The target is DNA-directed RNA polymerase subunit omega from Verrucomicrobiota.

Target sequence: MRDDYLKEAQKVINDPNVLINVVSRRVKQLRHGNRPLVESLEKLAPEDIALREIIEGKISHELAVIK

Starting nanobody binder, numbered sequentially along the chain: QVQLVESGGGLVQAGGSLRLSCAVSGRPVSRLEVGWFRQAPGKEREFVAGISSKTGFTYVADSAKGRFTISRDNAKNSVYLQMDSLKPEDTALYYCAAYEPPSRGETVGSESNFYWGQGTQVTVSS

Structure prediction before any mutation:
């Protein structure tokens, strides 16, 4: 898990418990074959894909809570 | 028919700076995922920095974090890599790379879909 992505994602989702829940739910979706919502020339682990999706405004805690 | 032309490489002392340029033709740079890779002798090519076509989000490899900055100038159809605090380990052939993200429904990131420049040499001496 990249510390720089974690720091940036915390600016979007301030509560660390909410942030961890969003990332965990999105990682499960990605591992089940759901398509990444961000583009990257760098290969990223699913955790870092989820963090990038939060940073770039592609997912929110509302989506993770509801689903 | 995307073409990428790198420039700005050269010889520099450790601690110095260089600015690499990637001139893009054949497509507006704003439609491309663009970034930099590098390859040192005897090593595999590695990612250095990228800029997202859709959001403009910039991202760098861990080895370049805090030292390298990528930027894009749409008016000049170019992408830049500002390299500061250069180290001998940064010595490599630096390539500009790009691909056009699919408009809908496809995953990207395959090297077979990339456009590549010829490379520009960066040599950092002690």
């Amino acid at each position: 898990m990249r510390d720089d992505y974690l720091k940036e994602a915390q600016k979007v989702i301030n509560d660390p418990n909410v942030l961890i829940n969003v990332v965990s739910r999105r990682v499960k979706q990605l591992r089940h074959g759901n398509r990444p919502l961000v583009e990257s020339l760098e290969k990223l682990a699913p955790e870092d894909i989820a963090l990038r999706e939060i940073i770039e405004g592609k997912i929110s805690h509302e989506l993770a809570v509801i689903k | 028919q995307v073409q990428l032309v790198e420039s700005g490489g050269g010889l520099v002392q450790a601690g110095g700076s260089l600015r690499l340029s990637c001139a893009v033709s054949g497509r507006p740079v704003s439609r491309l995922e663009v970034g930099w890779f590098r390859q040192a002798p005897g090593k595999e090519r590695e990612f250095v920095a990228g800029i997202s076509s859709k959001t403009g989000f910039t991202y760098v490899a861990d080895s370049a974090k805090g030292r390298f900055t990528i930027s894009r100038d749409n008016a000049k159809n170019s992408v830049y890599l500002q390299m500061d605090s250069l180290k001998p380990e940064d010595t490599a052939l630096y390539y500009c790379a790009a691909y056009e993200p699919p408009s809908r429904g496809e995953t990207v990131g395959s090297e077979s879909n990339f456009y590549w420049g010829q490379g520009t040499q960066v040599t950092v001496s002690s």

All structures and outcomes here are computed predictions, untested by experiment.

## Mutant 1

Q: Would you expect changing the binder's tyrosine 59 to glycine to destabilise the complex?

A: Yes, the complex is predicted to be less stable. In CDR2, Tyr59 rests against target Tyr5, Ser40, Glu42 and Arg52 and hydrogen-bonds to the backbone of target Leu41. Glycine has neither ring nor hydroxyl, and the mutant cannot be placed reliably. The starting design remains the running best.

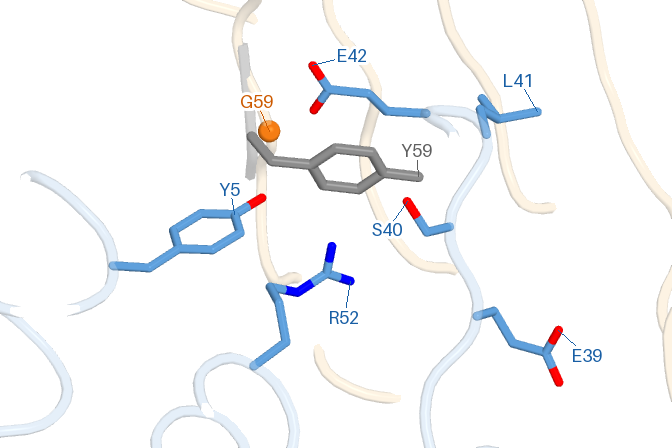
Tyrosine 59 to glycine near target Tyr5, Leu41 and Arg52, with the old side chain gray, the new orange and target residues blue. Dashes in these pictures mark polar contacts in a single prediction; a bond that most other predictions lack is treated as absent in the text.

## Mutant 2

Q: Is a binder with tyrosine 59 to arginine and glutamate 111 to serine predicted to bind more strongly?

A: No, predicted binding is weaker, and both changes are dropped. The binding position becomes uncertain. Binder Glu111, in CDR3, has no lasting contact to lose, so the likelier cause is replacing the ring with a positive charge near target Arg52.

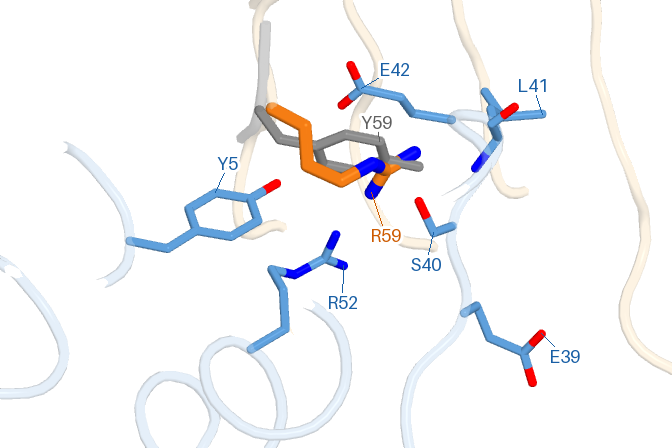
Tyrosine 59 to arginine near target Glu42 and Arg52.

## Mutant 3

Q: Does changing the binder's phenylalanine 57 to methionine and tyrosine 59 to leucine do anything to binding?

A: Yes, it greatly weakens predicted binding, and neither change is kept. Phe57, in CDR2, lies against target Tyr5, Arg52, Ile55 and Glu56. With both rings gone, no dependable arrangement emerges, suggesting that hydrophobicity alone is not enough.

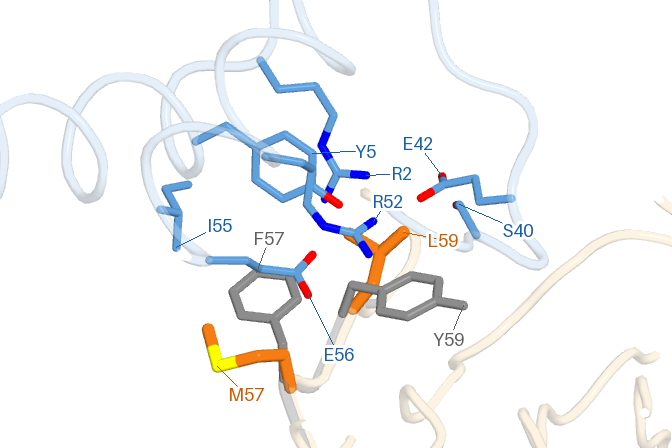
Phenylalanine 57 to methionine and tyrosine 59 to leucine near target Tyr5, Arg52 and Ile55.

## Mutant 4

Q: Could you tell me whether glycine 35 to proline with phenylalanine 57 to proline makes this a weaker binder?

A: Yes, a far weaker one in the prediction, so both are discarded. Gly35, in CDR1, only grazes target Leu41, and the mutant has no clear placement. Proline removes the ring at 57 and may distort the backbone at either site.

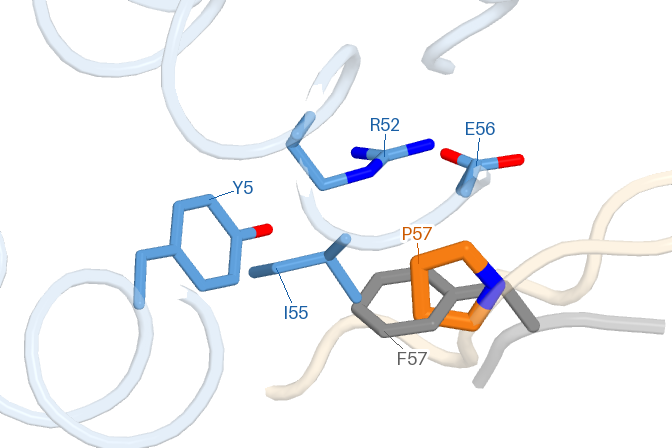
Phenylalanine 57 to proline near target Arg52, Ile55 and Glu56.

## Mutant 5

Q: Would changing its glutamate 111 to methionine compromise the binder's hold?

A: Unlikely; the predicted hold stays about the same. Neither side chain makes lasting contact with the target, and the starting design is still the running best.

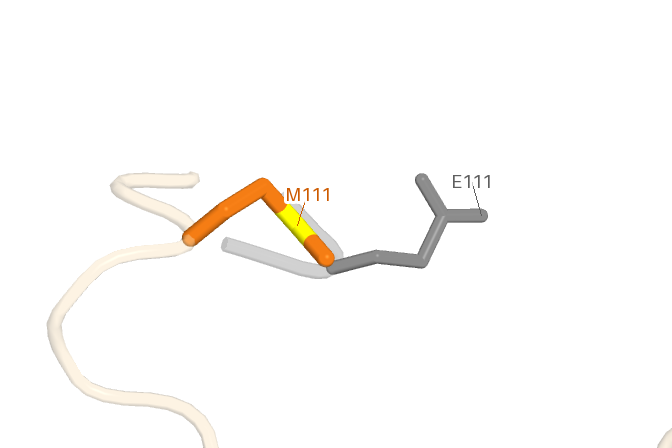
Glutamate 111 to methionine, with no target residue close enough to draw.

## Mutant 6

Q: Would you expect changing the binder's valine 34 to alanine and arginine 104 to glutamate to destabilise the complex?

A: No, the complex is predicted to be stabilised, and this becomes the running best. Position 34, in CDR1, still just brushes target Leu41, and 104, in CDR3, still has no steady partner. However, binder Val108 now meets target Ser40, and binder Gly109 forms a backbone hydrogen bond with it. CDR3 may settle differently, though neither change can be credited alone.

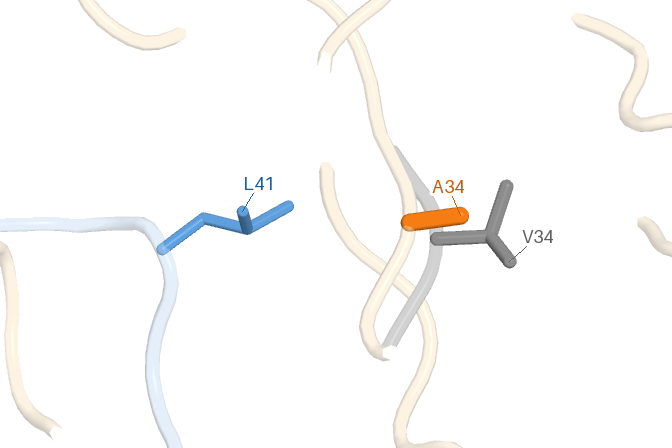
Valine 34 to alanine near target Leu41.

## Mutant 7

Q: Is a binder with threonine 55 to methionine and phenylalanine 114 to glutamate predicted to bind more strongly?

A: No, it is predicted to bind more weakly and is set aside. Met55, in CDR2, makes fuller contact with target Glu56, but Glu114, in CDR3, loses the ring's contact with target Leu41. The binder shifts, and its Tyr99 loses a hydrogen bond to target Glu39. A carboxylate is probably a poor neighbour for leucine.

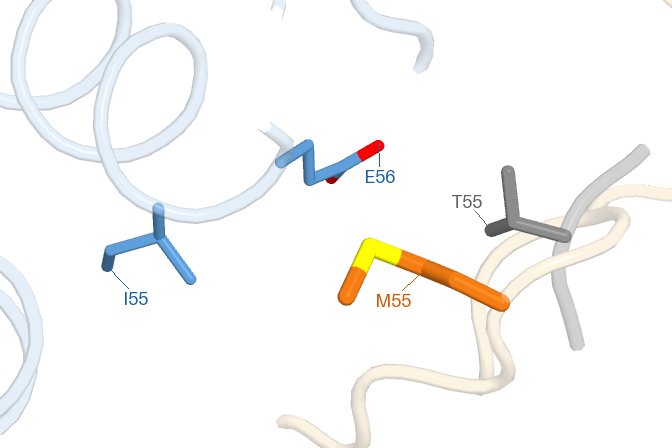
Threonine 55 to methionine near target Ile55 and Glu56.

## Mutant 8

Q: Does changing the binder's phenylalanine 57 to methionine and tyrosine 99 to threonine affect binding at all?

A: Yes, it weakens modelled binding, so the running best stands. Met57 keeps target Ile55 but loses target Arg52 and Glu56. Thr99, in CDR3, lacks tyrosine's hydrogen bonds to target Glu39 and the Ser40 backbone. Either loss could be responsible.

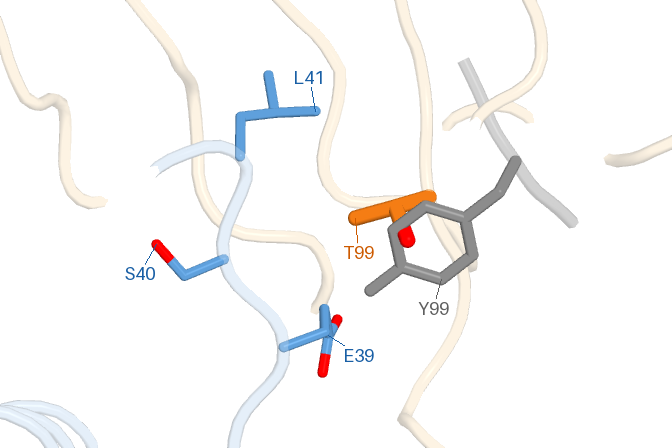
Tyrosine 99 to threonine near target Glu39, Ser40 and Leu41.

## Mutant 9

Q: Might you tell me if tyrosine 59 to threonine makes this a weaker binder?

A: Yes, it is predicted to be far weaker and is not kept. No reliable placement is found. Threonine retains a hydroxyl but is probably too short to reach the backbone of target Leu41 or cover target Ser40 and Arg52.

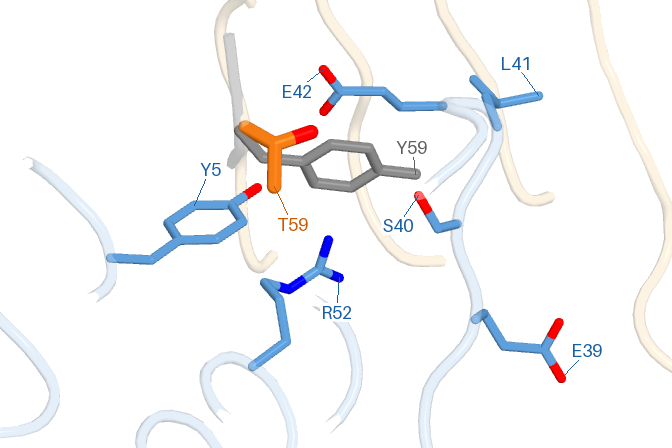
Tyrosine 59 to threonine near target Ser40, Leu41 and Arg52.

## Mutant 10

Q: Would changing its glutamate 106 to glycine compromise the binder's hold?

A: Unlikely; the hold is predicted to tighten, giving a new running best. Glu106, in CDR3, only skims target Arg35, Pro36, Val38 and Glu39. Gly106 forms a backbone-to-backbone hydrogen bond with target Pro36, as binder Thr107 now does with target Val38. Added flexibility and less negative charge near target Glu39 may let the chains pair up.

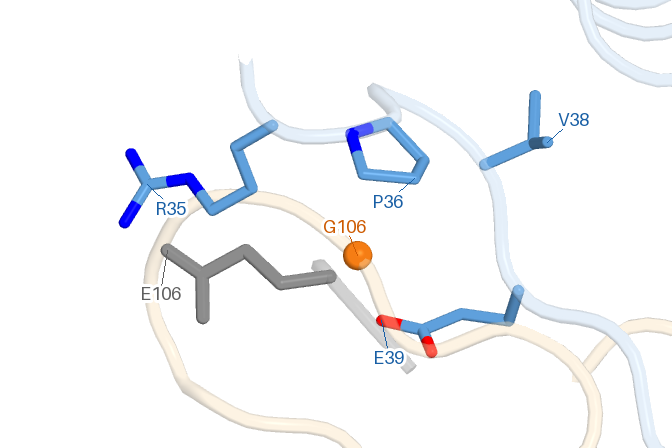
Glutamate 106 to glycine near target Pro36, Val38 and Glu39.

## Mutant 11

Q: Would you expect changing the binder's lysine 54 to aspartate and alanine 98 to serine to destabilise the complex?

A: No, predicted stability is about the same, and neither is carried forward. Position 54, in CDR2, trades a faint contact with target Glu39 for a salt bridge to target Lys58, with no evident benefit. Position 98, in CDR3, still only grazes target Leu41.

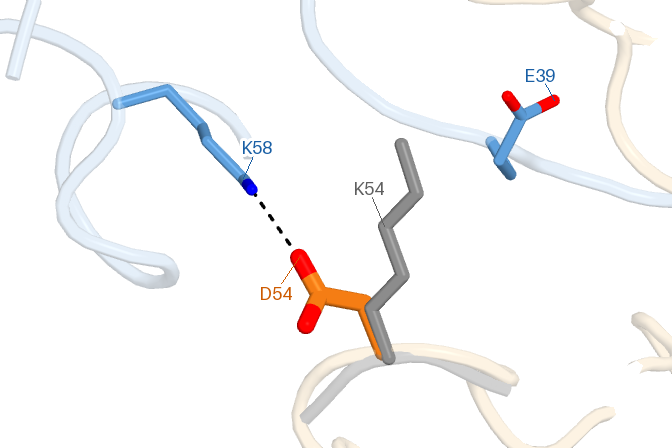
Lysine 54 to aspartate near target Glu39 and Lys58.

## Mutant 12

Q: Is a binder with lysine 54 to leucine and glycine 109 to proline predicted to bind more strongly?

A: No, computed binding is weaker, and both are dropped. Leu54 merely brushes target Lys58. Pro109 loses the backbone hydrogen bond with target Ser40, and binder Thr107 loses its bonds to target Val38 and Glu39. Proline, rigid and without an amide hydrogen, plausibly disrupts this pairing.

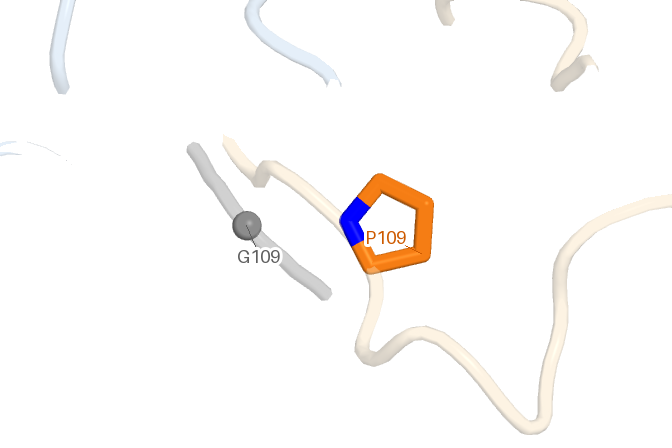
Glycine 109 to proline, with no target residue close enough to draw.

## Mutant 13

Q: Does changing the binder's valine 29 to leucine do anything to binding?

A: Not really; it is predicted to be neutral. This CDR1 position has no lasting target contact with either side chain, and the running best is unchanged.

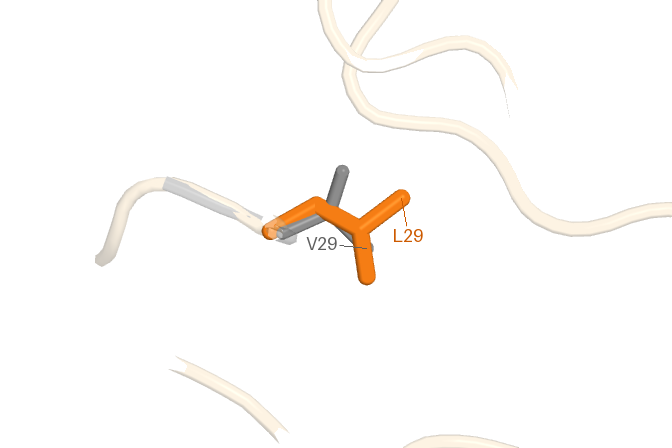
Valine 29 to leucine, with no target residue near enough to show.

## Mutant 14

Q: Could you tell me whether proline 101 to alanine with glycine 106 to aspartate makes this a weaker binder?

A: Yes, it is predicted to be weaker, so neither stays. Ala101, in CDR3, preserves contact with target Glu39. Asp106 loses the backbone bond to target Pro36 and presses against target Leu37, Val38 and Glu39, while binder Tyr99 loses its hydrogen bonds. Repulsion from target Glu39 would fit both acids seen at 106, though Ala101 may contribute.

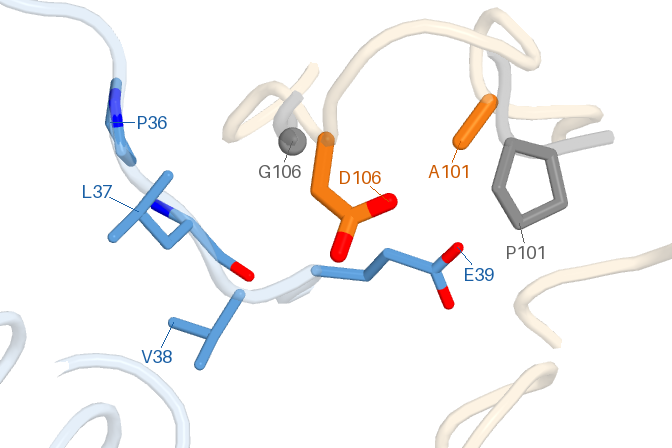
Proline 101 to alanine and glycine 106 to aspartate near target Pro36 and Glu39.

## Mutant 15

Q: Would changing its valine 29 to leucine and tyrosine 99 to glycine compromise the binder's hold?

A: Unlikely; the modelled hold tightens, and this becomes the running best. Leu29 alone is neutral, which points to Gly99, even though it gives up hydrogen bonds to target Glu39 and Ser40 and most contact with target Leu41. Binder Ser52 now touches target Glu39, and the backbone of binder Ser53 hydrogen-bonds to it. Removing the side chain may make room for this glutamate to settle against CDR2.

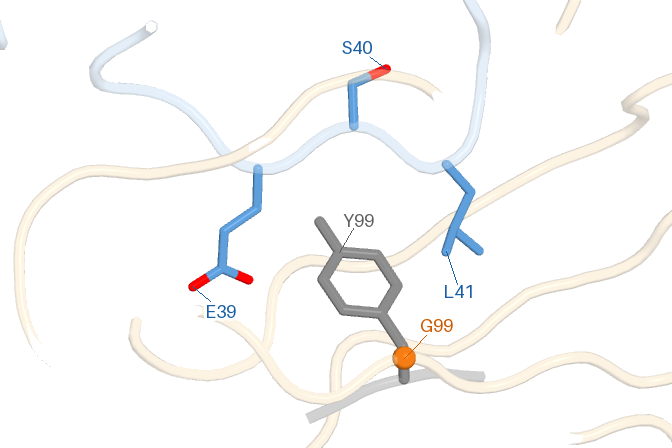
Tyrosine 99 to glycine near target Glu39, Ser40 and Leu41.

## Mutant 16

Q: Would you expect changing the binder's phenylalanine 57 to tyrosine to destabilise the complex?

A: No, predicted stability is comparable. Either ring lies against target Arg52, Ile55 and Glu56, and the hydroxyl seems to add nothing. The running best keeps Phe57.

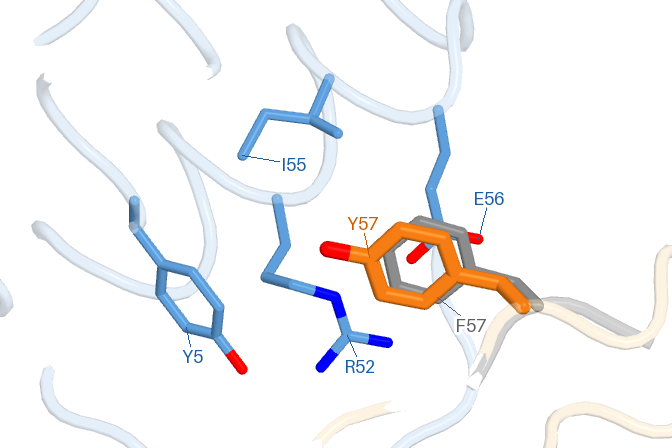
Phenylalanine 57 to tyrosine near target Arg52, Ile55 and Glu56.

## Mutant 17

Q: Is a binder with glycine 99 to isoleucine predicted to bind more strongly?

A: No, predicted binding is weaker, so Gly99 stays. Both residues only skim target Leu41. Binder Glu33 gains contacts with target Glu39 and Ser40, while binder Asp62 stops resting on target Arg2. Bulk may be unwelcome here, but the contacts give no clear explanation.

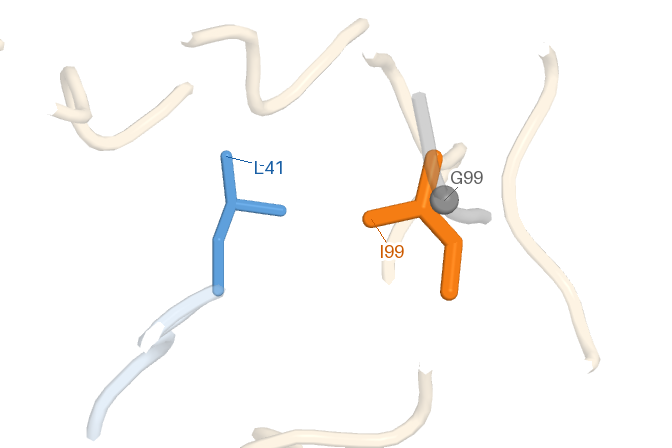
Glycine 99 to isoleucine near target Leu41.

## Mutant 18

Q: Does changing the binder's serine 53 to glycine affect binding at all?

A: Yes, it weakens predicted binding and is not kept. Gly53 retains the backbone hydrogen bond to target Glu39 but loses the one from serine's hydroxyl. Binder Lys54 also loses its salt bridge to that glutamate, so the carboxylate is probably less well held.

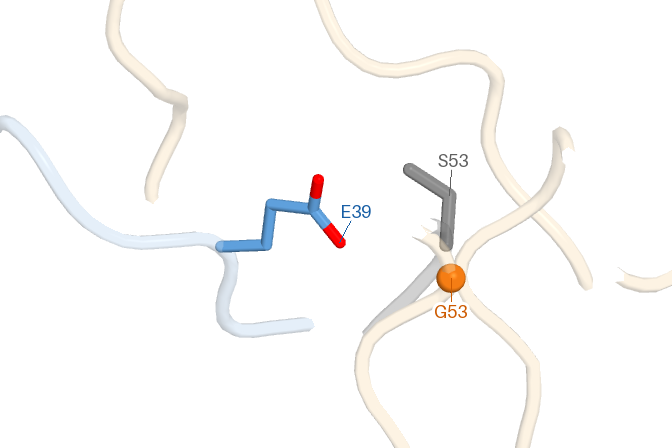
Serine 53 to glycine near target Glu39.

## What the predictions favor

The overall best is mutant 15, predicted to bind far better than the start. It carries valine 29 to leucine, valine 34 to alanine, tyrosine 99 to glycine, arginine 104 to glutamate and glutamate 106 to glycine.

Final sequence: QVQLVESGGGLVQAGGSLRLSCAVSGRPLSRLEAGWFRQAPGKEREFVAGISSKTGFTYVADSAKGRFTISRDNAKNSVYLQMDSLKPEDTALYYCAAGEPPSEGGTVGSESNFYWGQGTQVTVSS

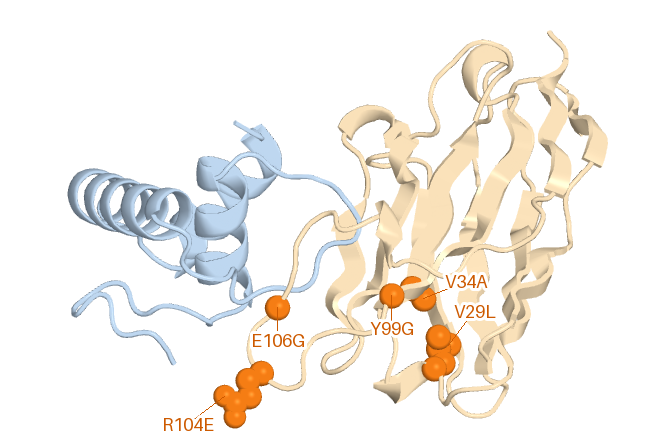
The whole final complex, with the target pale blue, the binder pale orange and side chains that differ from the start as orange spheres.

The predictions favor aromatic rings in the binder's CDR2: tyrosine at 59, against target Ser40, Leu41 and Arg52, and phenylalanine or tyrosine at 57, against the target's helical Arg52, Ile55 and Glu56. Binder Phe37, Phe47 and Phe114 give target Leu41 hydrophobic surroundings, although none is tested alone.

Along the target loop from Pro36 to Ser40, they favor backbone pairing with binder Gly106, Thr107 and Gly109. They also favor glycine at binder position 99, with the binder's Ser53 hydroxyl and Lys54 charge meeting target Glu39.

They disfavor losing the binder's Tyr59 or Ser53 and putting isoleucine at 99. Less certainly, since these changes come in pairs, they disfavor a non-aromatic residue at 57, an acid at 114, and proline at 35 or 109. Both acids seen at 106 fare worse than glycine, so negative charge there is best avoided.